# Mutating an antibody Fv against a DUF86 protein

The target is a DUF86 domain-containing protein from Methylocystaceae: MRRKTPLAPVGHMLESAVLALSYVEGMSKDDFVADRRTRQAVVMNLLIIGEMAGRLARDHNEFCAKYPDAPWLKMTSMRNRIAHGYFELDLDIVWDTVNYSLPELIAFLEPIHKELLRQDSRC

The starting antibody Fv: VH: EVQLVESGGGLVQPGGSLRLSCAASGFTFSDYYIHWVRQAPGKGLEWVARIDPEVDDTRYADSVKGRFTISADTSKNTAYLQMNSLRAEDTAVYYCARSESFGIPMRSNLDYWGQGTLVTVSS VL: DIQMTQSPSSLSASVGDRVTITCRASQDLYRGRITKLAWYQQKPGKAPKLLIYWADKLQSGVPSRFSGSGSGTDFTLTISSLQPEDFATYYCQQSVETPFTFGQGTKVEIK

Backbone model:
Amino acid sequence: MRRKTPLAPVGHMLESAVLALSYVEGMSKDDFVADRRTRQAVVMNLLIIGEMAGRLARDHNEFCAKYPDAPWLKMTSMRNRIAHGYFELDLDIVWDTVNYSLPELIAFLEPIHKELLRQDSRC
Amino acid sequence: EVQLVESGGGLVQPGGSLRLSCAASGFTFSDYYIHWVRQAPGKGLEWVARIDPEVDDTRYADSVKGRFTISADTSKNTAYLQMNSLRAEDTAVYYCARSESFGIPMRSNLDYWGQGTLVTVSS
Amino acid sequence: DIQMTQSPSSLSASVGDRVTITCRASQDLYRGRITKLAWYQQKPGKAPKLLIYWADKLQSGVPSRFSGSGSGTDFTLTISSLQPEDFATYYCQQSVETPFTFGQGTKVEIK
């Protein structure tokens, strides 16, 4: 029976971050505010990031402890805020998160994901 | 309107204790980090501590670790700074300030500040 | 810890002058797509006020005569045409890592 690893949740977080960033490519903030479909797609990917961070914190505590500077609990909280307060979300904050926070998250996750892939291929 | 109101400053002898309060209004308290920043008379700004009220994540400057404790009561929209073992060099105006903490908190822009409360540590 | 050094410590200028203040960080402040550098204005007896965030973004409600520039470790705050109300001390701050350190400040005085 194959042992569960943080590979899948980390991979899903990275994929969702890349997708959300790609959806706003070439947009102004005014374009984003006016585009309901893009807003909904972006927010769904932020929700996925938060859900996966929650799974990592719950199921892979030792992995999360290796990266204490990463905001695992705060990302988990983001999932809850989106799920329970979607219509109260500040679109300026969502826009800034996608354009400015996600690139930092991607840069943080990419080397971790690559290492997890390397470990999985040896098994 | 966003407001941060500090209180609890005063005159205290070396080795004494004080508890500062930062009462917040006009925004969703759990969406923001609350910071304490101090300024000694005629000197520059020194960051002291911050708290994420939603997940109780705290950080401290080395100069105050072990002596100061930041806390928050989300039911009262209030942050606190418990200052123990006070020293003359702790004499300063203490400001509270906020920064956005939604989701992926890669931001520490202190966009609103209180008026400050004076702490004087003197024999 | 990341150290922040401002220059000059003080300056005198006339209303209408172009004023520049520099800030140097002991490490690169760039993370992802942003530079984690902010500028604050503080008038005597008042709390600091955010002017510029992420090195070059103007905070809402701040006059457009204020601008920020720079990258990596070297940053500049510019006031394109100094006004009487710009009499203040200016601080840069890094937000890459705790402790979120400030520069020592630059006092701007009117001649």
């Amino acid at each position: 029976m194959r042992r569960k690893t943080p590979l899948a949740p980390v991979g899903h977080m990275l994929e969702s971050a890349v997708l959300a960033l790609s959806y706003v490519e070439g947009m102004s903030k005014d374009d984003f505010v006016a585009d309901r479909r893009t807003r909904q797609a972006v927010v769904m990917n932020l929700l996925i990031i938060g859900e996966m961070a929650g799974r990592l914190a719950r199921d892979h505590n030792e992995f999360c402890a290796k990266y204490p500077d990463a905001p695992w609990l705060k990302m988990t909280s983001m999932r809850n805020r989106i799920a329970h307060g979607y219509f109260e979300l500040d679109l300026d904050i969502v826009w800034d998160t996608v354009n400015y926070s996600l690139p930092e998250l991607i840069a943080f996750l990419e080397p971790i994901h690559k290492e997890l892939l390397r470990q999985d291929s040896r098994c | 309107e966003v407001q941060l109101v500090e209180s609890g400053g005063g005159l205290v002898q070396p080795g004494g204790s004080l508890r500062l309060s930062c009462a917040a209004s006009g925004f969703t308290f759990s969406d923001y980090y609350i910071h304490w920043v101090r300024q000694a008379p005629g000197k520059g700004l020194e960051w002291v501590a911050r708290i994420d009220p939603e997940v109780d994540d705290t950080r401290y400057a080395d100069s105050v670790k072990g002596r100061f404790t930041i806390s928050a009561d989300t039911s009262k929209n209030t942050a606190y700074l418990q200052m123990n073992s006070l020293r003359a060099e702790d004499t300063a105006v203490y400001y509270c300030a906020r920064s956005e903490s939604f989701g992926i908190p890669m931001r520490s822009n202190l966009d609103y500040w209180g008026q400050g409360t004076l702490v004087t540590v003197s024999s | 810890d990341i150290q922040m050094t401002q220059s000059p410590s003080s300056l005198s200028a006339s209303v209408g002058d172009r004023v520049t203040i520099t800030c140097r960080a002991s490490q690169d402040l760039y993370r992802g797509r942003i530079t984690k550098l902010a500028w604050y204005q503080q008038k005597p007896g008042k709390a600091p006020k955010l002017l510029i965030y992420w090195a070059d973004k103007l905070q809402s409600g701040v006059p457009s005569r204020f601008s920020g520039s720079g990258s990596g470790t070297d940053f500049t705050l510019t006031i394109s045409s100094l006004q009487p109300e710009d009499f203040a001390t200016y601080y840069c701050q890094q937000s890459v890592e705790t402790p979120f350190t400030f520069g020592q400040g630059t006092k701007v005085e009117i001649k």

Antibody residues carry the prefix HC (heavy chain) or LC (light chain), and unprefixed residues belong to the target. Numbering is sequential along each chain.

The site is largely helical. The third heavy-chain binding loop, CDR-H3, lies against Met75, Met78, Ile93 and Thr97. Nearby, acidic HC residues pair with Lys74 and Arg81, while the light chain meets Tyr100 and Glu104. All structures and binding changes here are computational predictions, unconfirmed by experiment.

Each variant is built on the best design so far, called the reference, and compared with it.

## HC F102Y

What does adding a hydroxyl to this CDR-H3 ring do?

Result: The variant is predicted to bind more tightly and becomes the reference. HC Phe102 rests against Met78, Arg81 and Ile93, whereas tyrosine keeps only Ile93. Elsewhere, LC Arg33 gains a hydrogen bond to Asn99, but the local contacts do not explain the improvement.

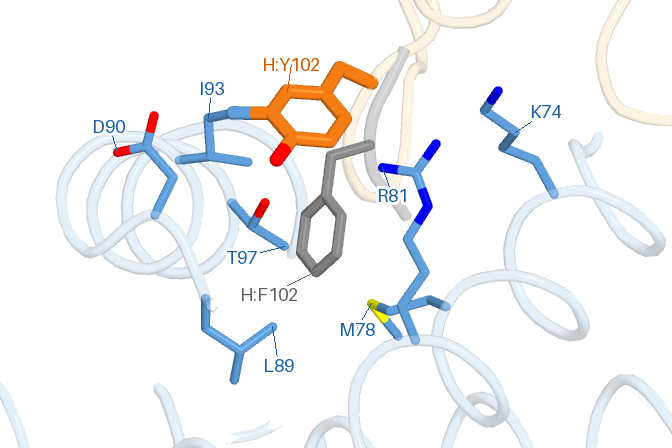
HC F102Y near Met78, Arg81 and Ile93, with the old side chain gray, the new one orange and target residues blue. These views use one predicted model apiece and draw its polar contacts as dashes; the text goes by what most predictions agree on, which may be fewer bonds.

## HC G103L

What if the neighboring glycine becomes leucine?

Result: The mutation is predicted to be advantageous and is kept. Glycine only grazes the target, while leucine nestles against Met78, Ile93, Val94 and Thr97. It probably buries greasy surface that glycine, lacking a side chain, cannot cover.

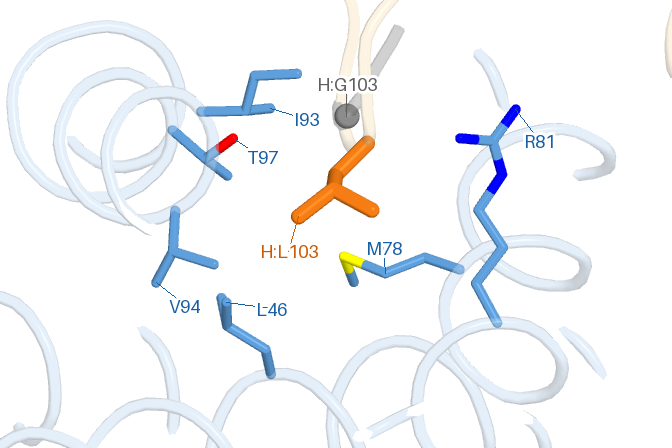
HC G103L with Met78, Ile93, Val94 and Thr97.

## HC L103Q

How does glutamine fare in the same place?

Result: It is predicted to bind far more weakly, so leucine stays. Of leucine's packing partners, only Met78 remains. Glutamine has the reach, but its polar amide is probably costly to bury among hydrophobic side chains.

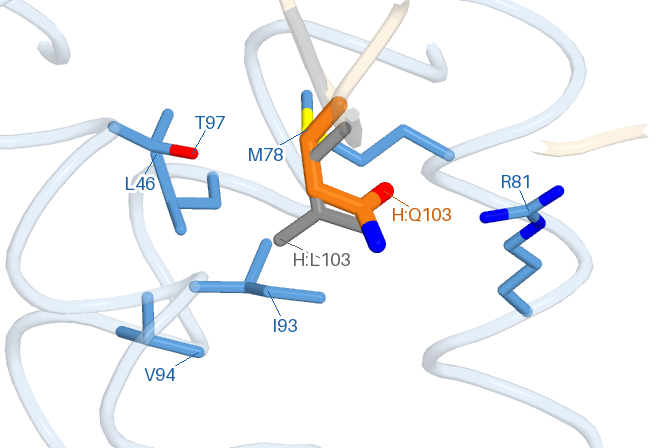
HC L103Q with Met78, Ile93, Val94 and Thr97.

## LC V96L

Does a longer hydrophobic side chain matter in CDR-L3?

Result: The mutation is predicted to be tolerated, with binding about the same, and is not kept. Neither residue makes lasting contact with the target. A salt bridge appears between LC Arg31 and Glu104, without evident benefit.

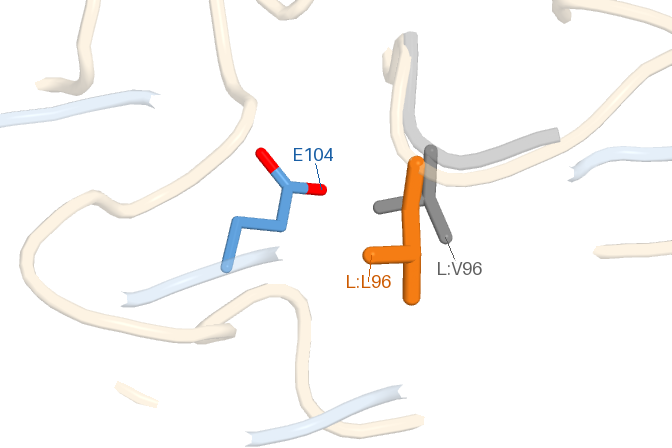
LC V96L with Glu104.

## HC S30A

What happens when this CDR-H1 serine loses its hydroxyl?

Result: Predicted binding is essentially unchanged, and the reference stands. Serine and alanine both merely brush Lys74 and Arg81, suggesting that the hydroxyl contributes little. Elsewhere, HC Arg107 gains a salt bridge to Asp96.

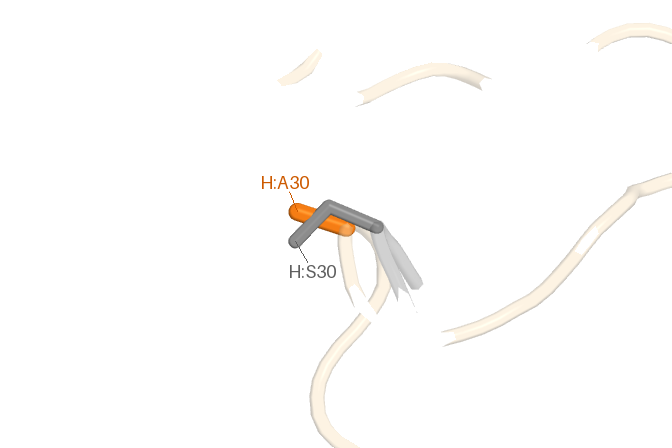
HC S30A, with no target residue close enough to draw.

## LC T98K

How does a CDR-L3 lysine fare near the target's Asp69?

Result: It is predicted to be neutral and is left behind. Threonine hydrogen-bonds to Asp69, while lysine hardly engages it despite the opposite charge. The salt bridge from HC Arg107 to Asp96 appears again and may offset the loss.

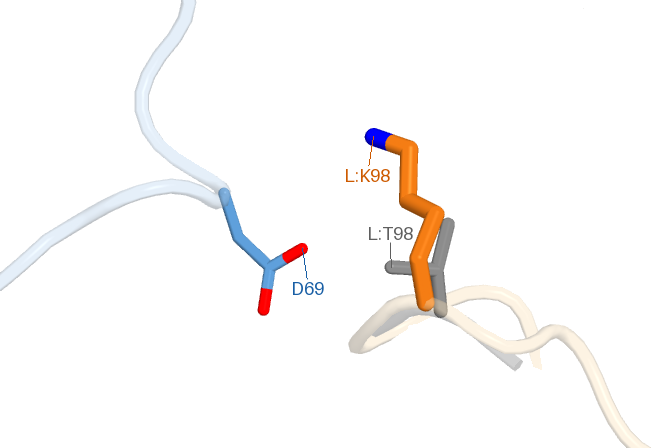
LC T98K with Asp69.

## HC E54Q and LC W54Y

What comes of neutralizing a CDR-H2 acid while shrinking a CDR-L2 ring?

Result: The pair is predicted to be damaging and is dropped. HC Glu54 forms salt bridges with Lys74 and Arg81 and a hydrogen bond with Ser77. Glutamine holds only Lys74, through packing and a hydrogen bond. LC Tyr54 lies against Tyr100 as tryptophan does, so the lost charge is the likelier cause, though this variant cannot separate the two.

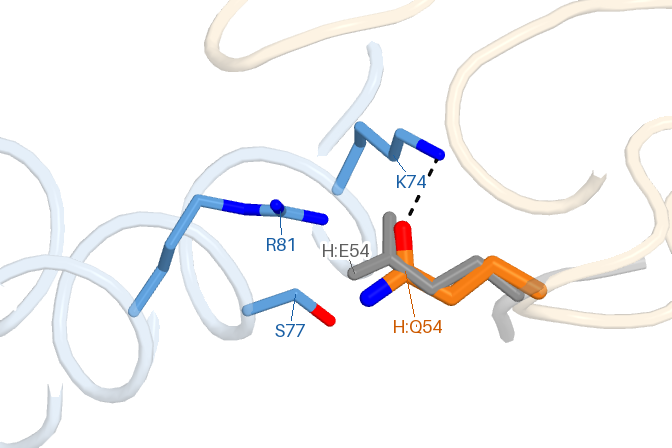
HC E54Q with Lys74, Ser77 and Arg81.

## HC Y102F and HC L103V

What if phenylalanine returns to CDR-H3 with valine beside it?

Result: This variant is predicted to bind more weakly, and the reference holds. Either ring contacts Ile93, but the shorter valine retains only Met78. HC Ile104 also loses Met78 and Thr97, and HC Pro105 loses Lys74. Looser loop packing plausibly outweighs a new salt bridge from HC Arg59 to Asp69, and either mutation may contribute.

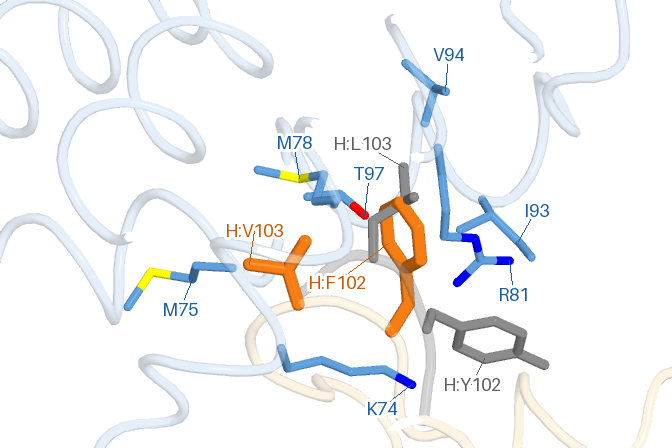
HC Y102F and HC L103V with Met78, Ile93, Val94 and Thr97.

## HC E54L

How does leucine compare with the CDR-H2 glutamate?

Result: The swap is predicted to be damaging, so glutamate stays. Leucine only skims Lys74, Ser77 and Arg81, and LC Thr98 loses its hydrogen bond to Asp69. Together with the glutamine variant, this suggests that the basic patch prefers a negative partner.

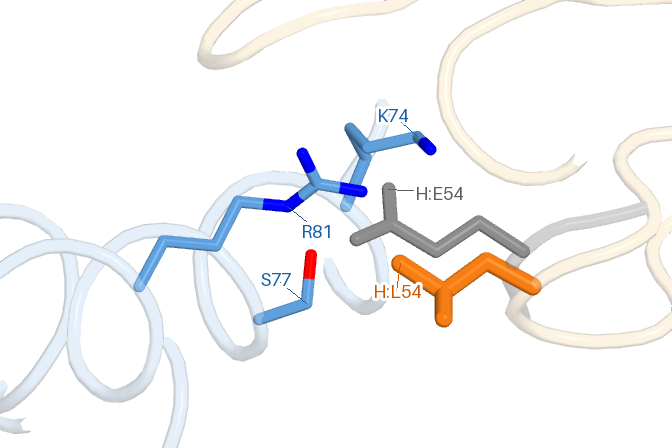
HC E54L with Lys74, Ser77 and Arg81.

## HC I104Q

What does an amide do in place of this CDR-H3 isoleucine?

Result: Weaker binding is predicted, and isoleucine is retained. It contacts Met75, Met78, Thr97 and Ser101, with a backbone hydrogen bond to Ser101. Glutamine instead lies against Ile93 and Thr97, and HC Leu103 loses Val94. New backbone hydrogen bonds elsewhere apparently cannot replace hydrophobic contact with the methionines.

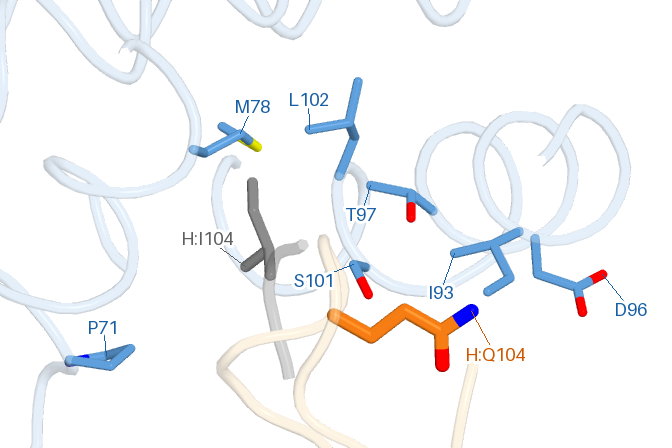
HC I104Q with Met78, Ile93, Thr97 and Ser101.

## HC M106F and HC R107Y

What is the effect of two aromatic rings further along CDR-H3?

Result: The variant is predicted to bind more tightly and becomes the reference. Where methionine contacts only Ser101, phenylalanine also reaches Pro71, Glu104 and Leu105. HC Arg107 has no stable partner, while tyrosine meets Tyr100. HC Tyr102 shifts from Ile93 to Asp96, and HC Leu103 gains a backbone hydrogen bond to Thr97. Broader packing probably helps, but the credit belongs to the pair.

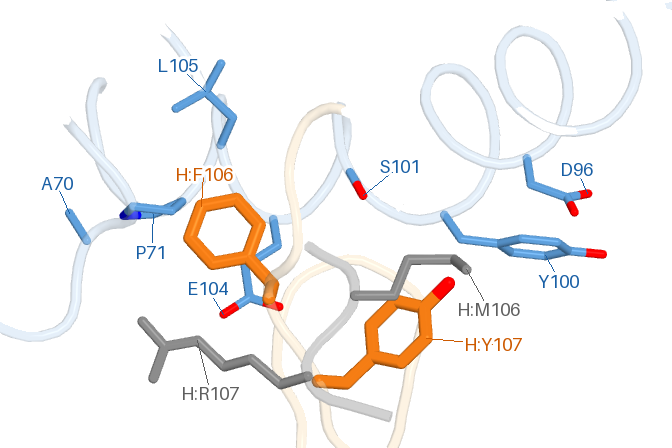
HC M106F and HC R107Y with Pro71, Tyr100, Glu104 and Leu105.

## HC L103I

Does the target distinguish leucine from its isomer?

Result: Isoleucine is predicted to bind more weakly and is not adopted. It keeps Met78, Ile93 and Thr97 but loses Arg81, Val94 and the backbone hydrogen bond to Thr97. HC Tyr102 moves from Asp96 to Arg81 and Ile93. Since the isomers are similarly greasy, branching nearer the backbone probably fits less well.

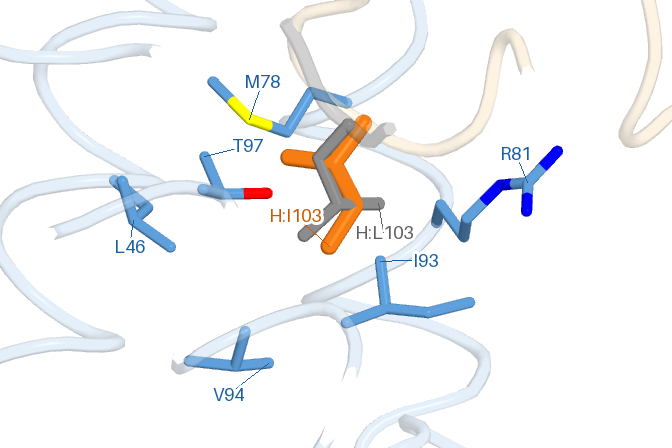
HC L103I with Met78, Arg81, Val94 and Thr97.

## HC L103V and LC K36S

What if valine here is combined with a serine in CDR-L1?

Result: The combination is predicted to be severely damaging and is discarded. In the reference, HC Leu103 covers the hydrophobic patch and LC Lys36 forms a salt bridge with Glu104. The variant cannot be placed reliably on the target, so its contacts cannot explain the drop or divide the blame.

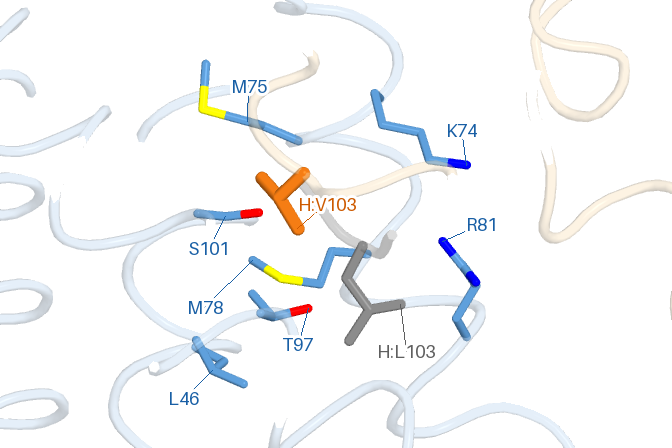
HC L103V with Met75, Met78, Arg81 and Thr97.

## HC E100K and HC P105G

What follows from reversing a CDR-H3 charge and trading a proline for glycine?

Result: The pair is predicted to be advantageous, and both mutations are kept. HC Glu100 sits near the similarly negative Asp96, whereas lysine forms a salt bridge with it. Glycine gives up most of proline's contact with Pro71 and Lys74.

Elsewhere, HC Asp31 gains Ile93 and HC Ile104 gains Leu102. Ser101 loses its hydrogen bond with HC Ile104 and its packing with HC Phe106, and HC Tyr107 leaves Tyr100. Turning repulsion into attraction is a plausible explanation, but neither mutation is tested alone.

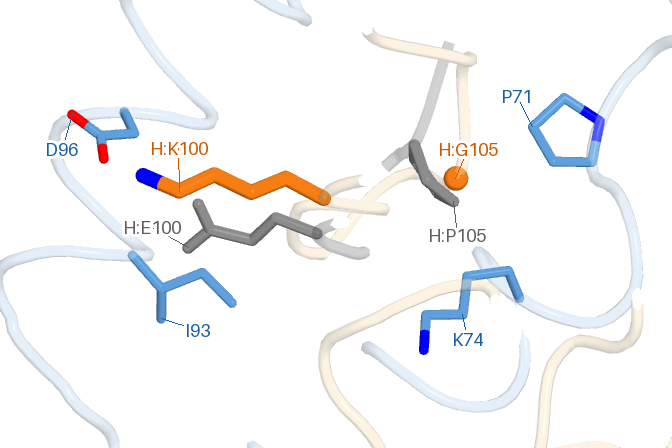
HC E100K and HC P105G with Pro71, Lys74 and Asp96.

## HC L103I and HC F106L

How does CDR-H3 respond to these two hydrophobic swaps?

Result: The variant is predicted to bind far more weakly, leaving the reference in place. HC Ile103 holds only Met78. HC Leu106 loses Pro71 and Leu105 and scarcely reaches Glu104, while HC Tyr102 loses Thr97. The drop exceeds that for HC L103I alone, suggesting that the ring matters, although the reference has changed in between.

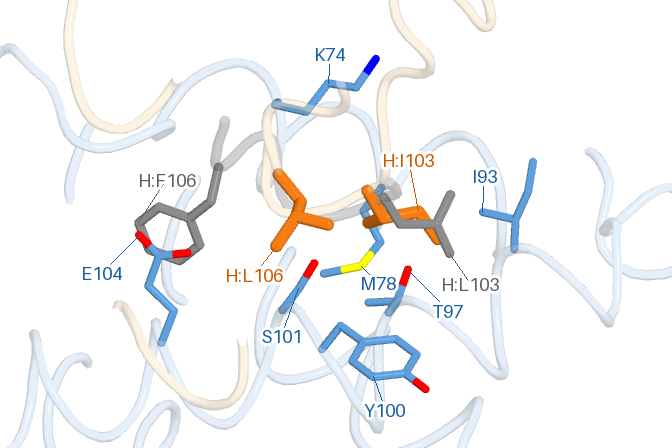
HC L103I and HC F106L with Met78, Ile93, Thr97 and Glu104.

## The final design

The best design carries HC E100K, F102Y, G103L, P105G, M106F and R107Y, with the light chain unchanged. It is predicted to bind far more tightly than the starting antibody, and its interface is modelled with confidence.

Its sequence: VH: EVQLVESGGGLVQPGGSLRLSCAASGFTFSDYYIHWVRQAPGKGLEWVARIDPEVDDTRYADSVKGRFTISADTSKNTAYLQMNSLRAEDTAVYYCARSKSYLIGFYSNLDYWGQGTLVTVSS VL: DIQMTQSPSSLSASVGDRVTITCRASQDLYRGRITKLAWYQQKPGKAPKLLIYWADKLQSGVPSRFSGSGSGTDFTLTISSLQPEDFATYYCQQSVETPFTFGQGTKVEIK

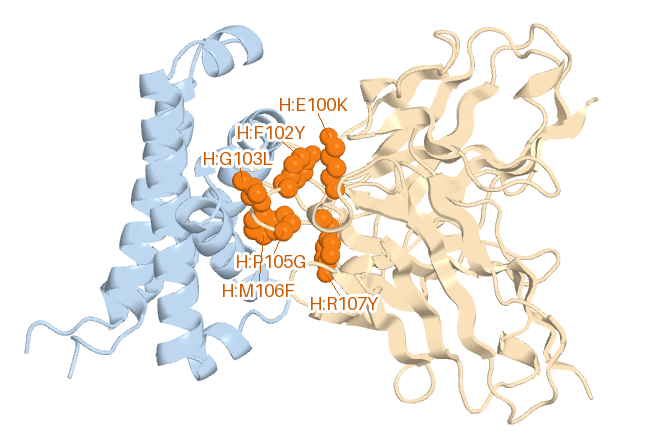
The final complex, with the target pale blue, the antibody pale orange and the mutated side chains as orange spheres.

## What this target wants

The predictions favor a closely fitted hydrophobic center in CDR-H3. Leucine at HC 103 covers Met78, Ile93 and Val94, and isoleucine at HC 104 meets Met75 and Met78. Tyrosine is preferred to phenylalanine at HC 102. Phenylalanine at HC 106, introduced together with HC Tyr107, extends the packing to Pro71 and Leu105.

Around this center, they favor complementary charges. The clearest case is glutamate at HC 54, facing Lys74 and Arg81. Lysines at HC 100 and LC 36 suit Asp96 and Glu104 respectively, though that evidence comes from paired mutations. The swaps tried at HC 30, LC 96 and LC 98 make little difference.

The predictions argue against glutamine at HC 103 or 104, an uncharged residue at HC 54, and probably a smaller side chain at HC 106. At HC 103, shape appears to matter along with hydrophobicity, since every variant with isoleucine or valine there falls behind its leucine reference.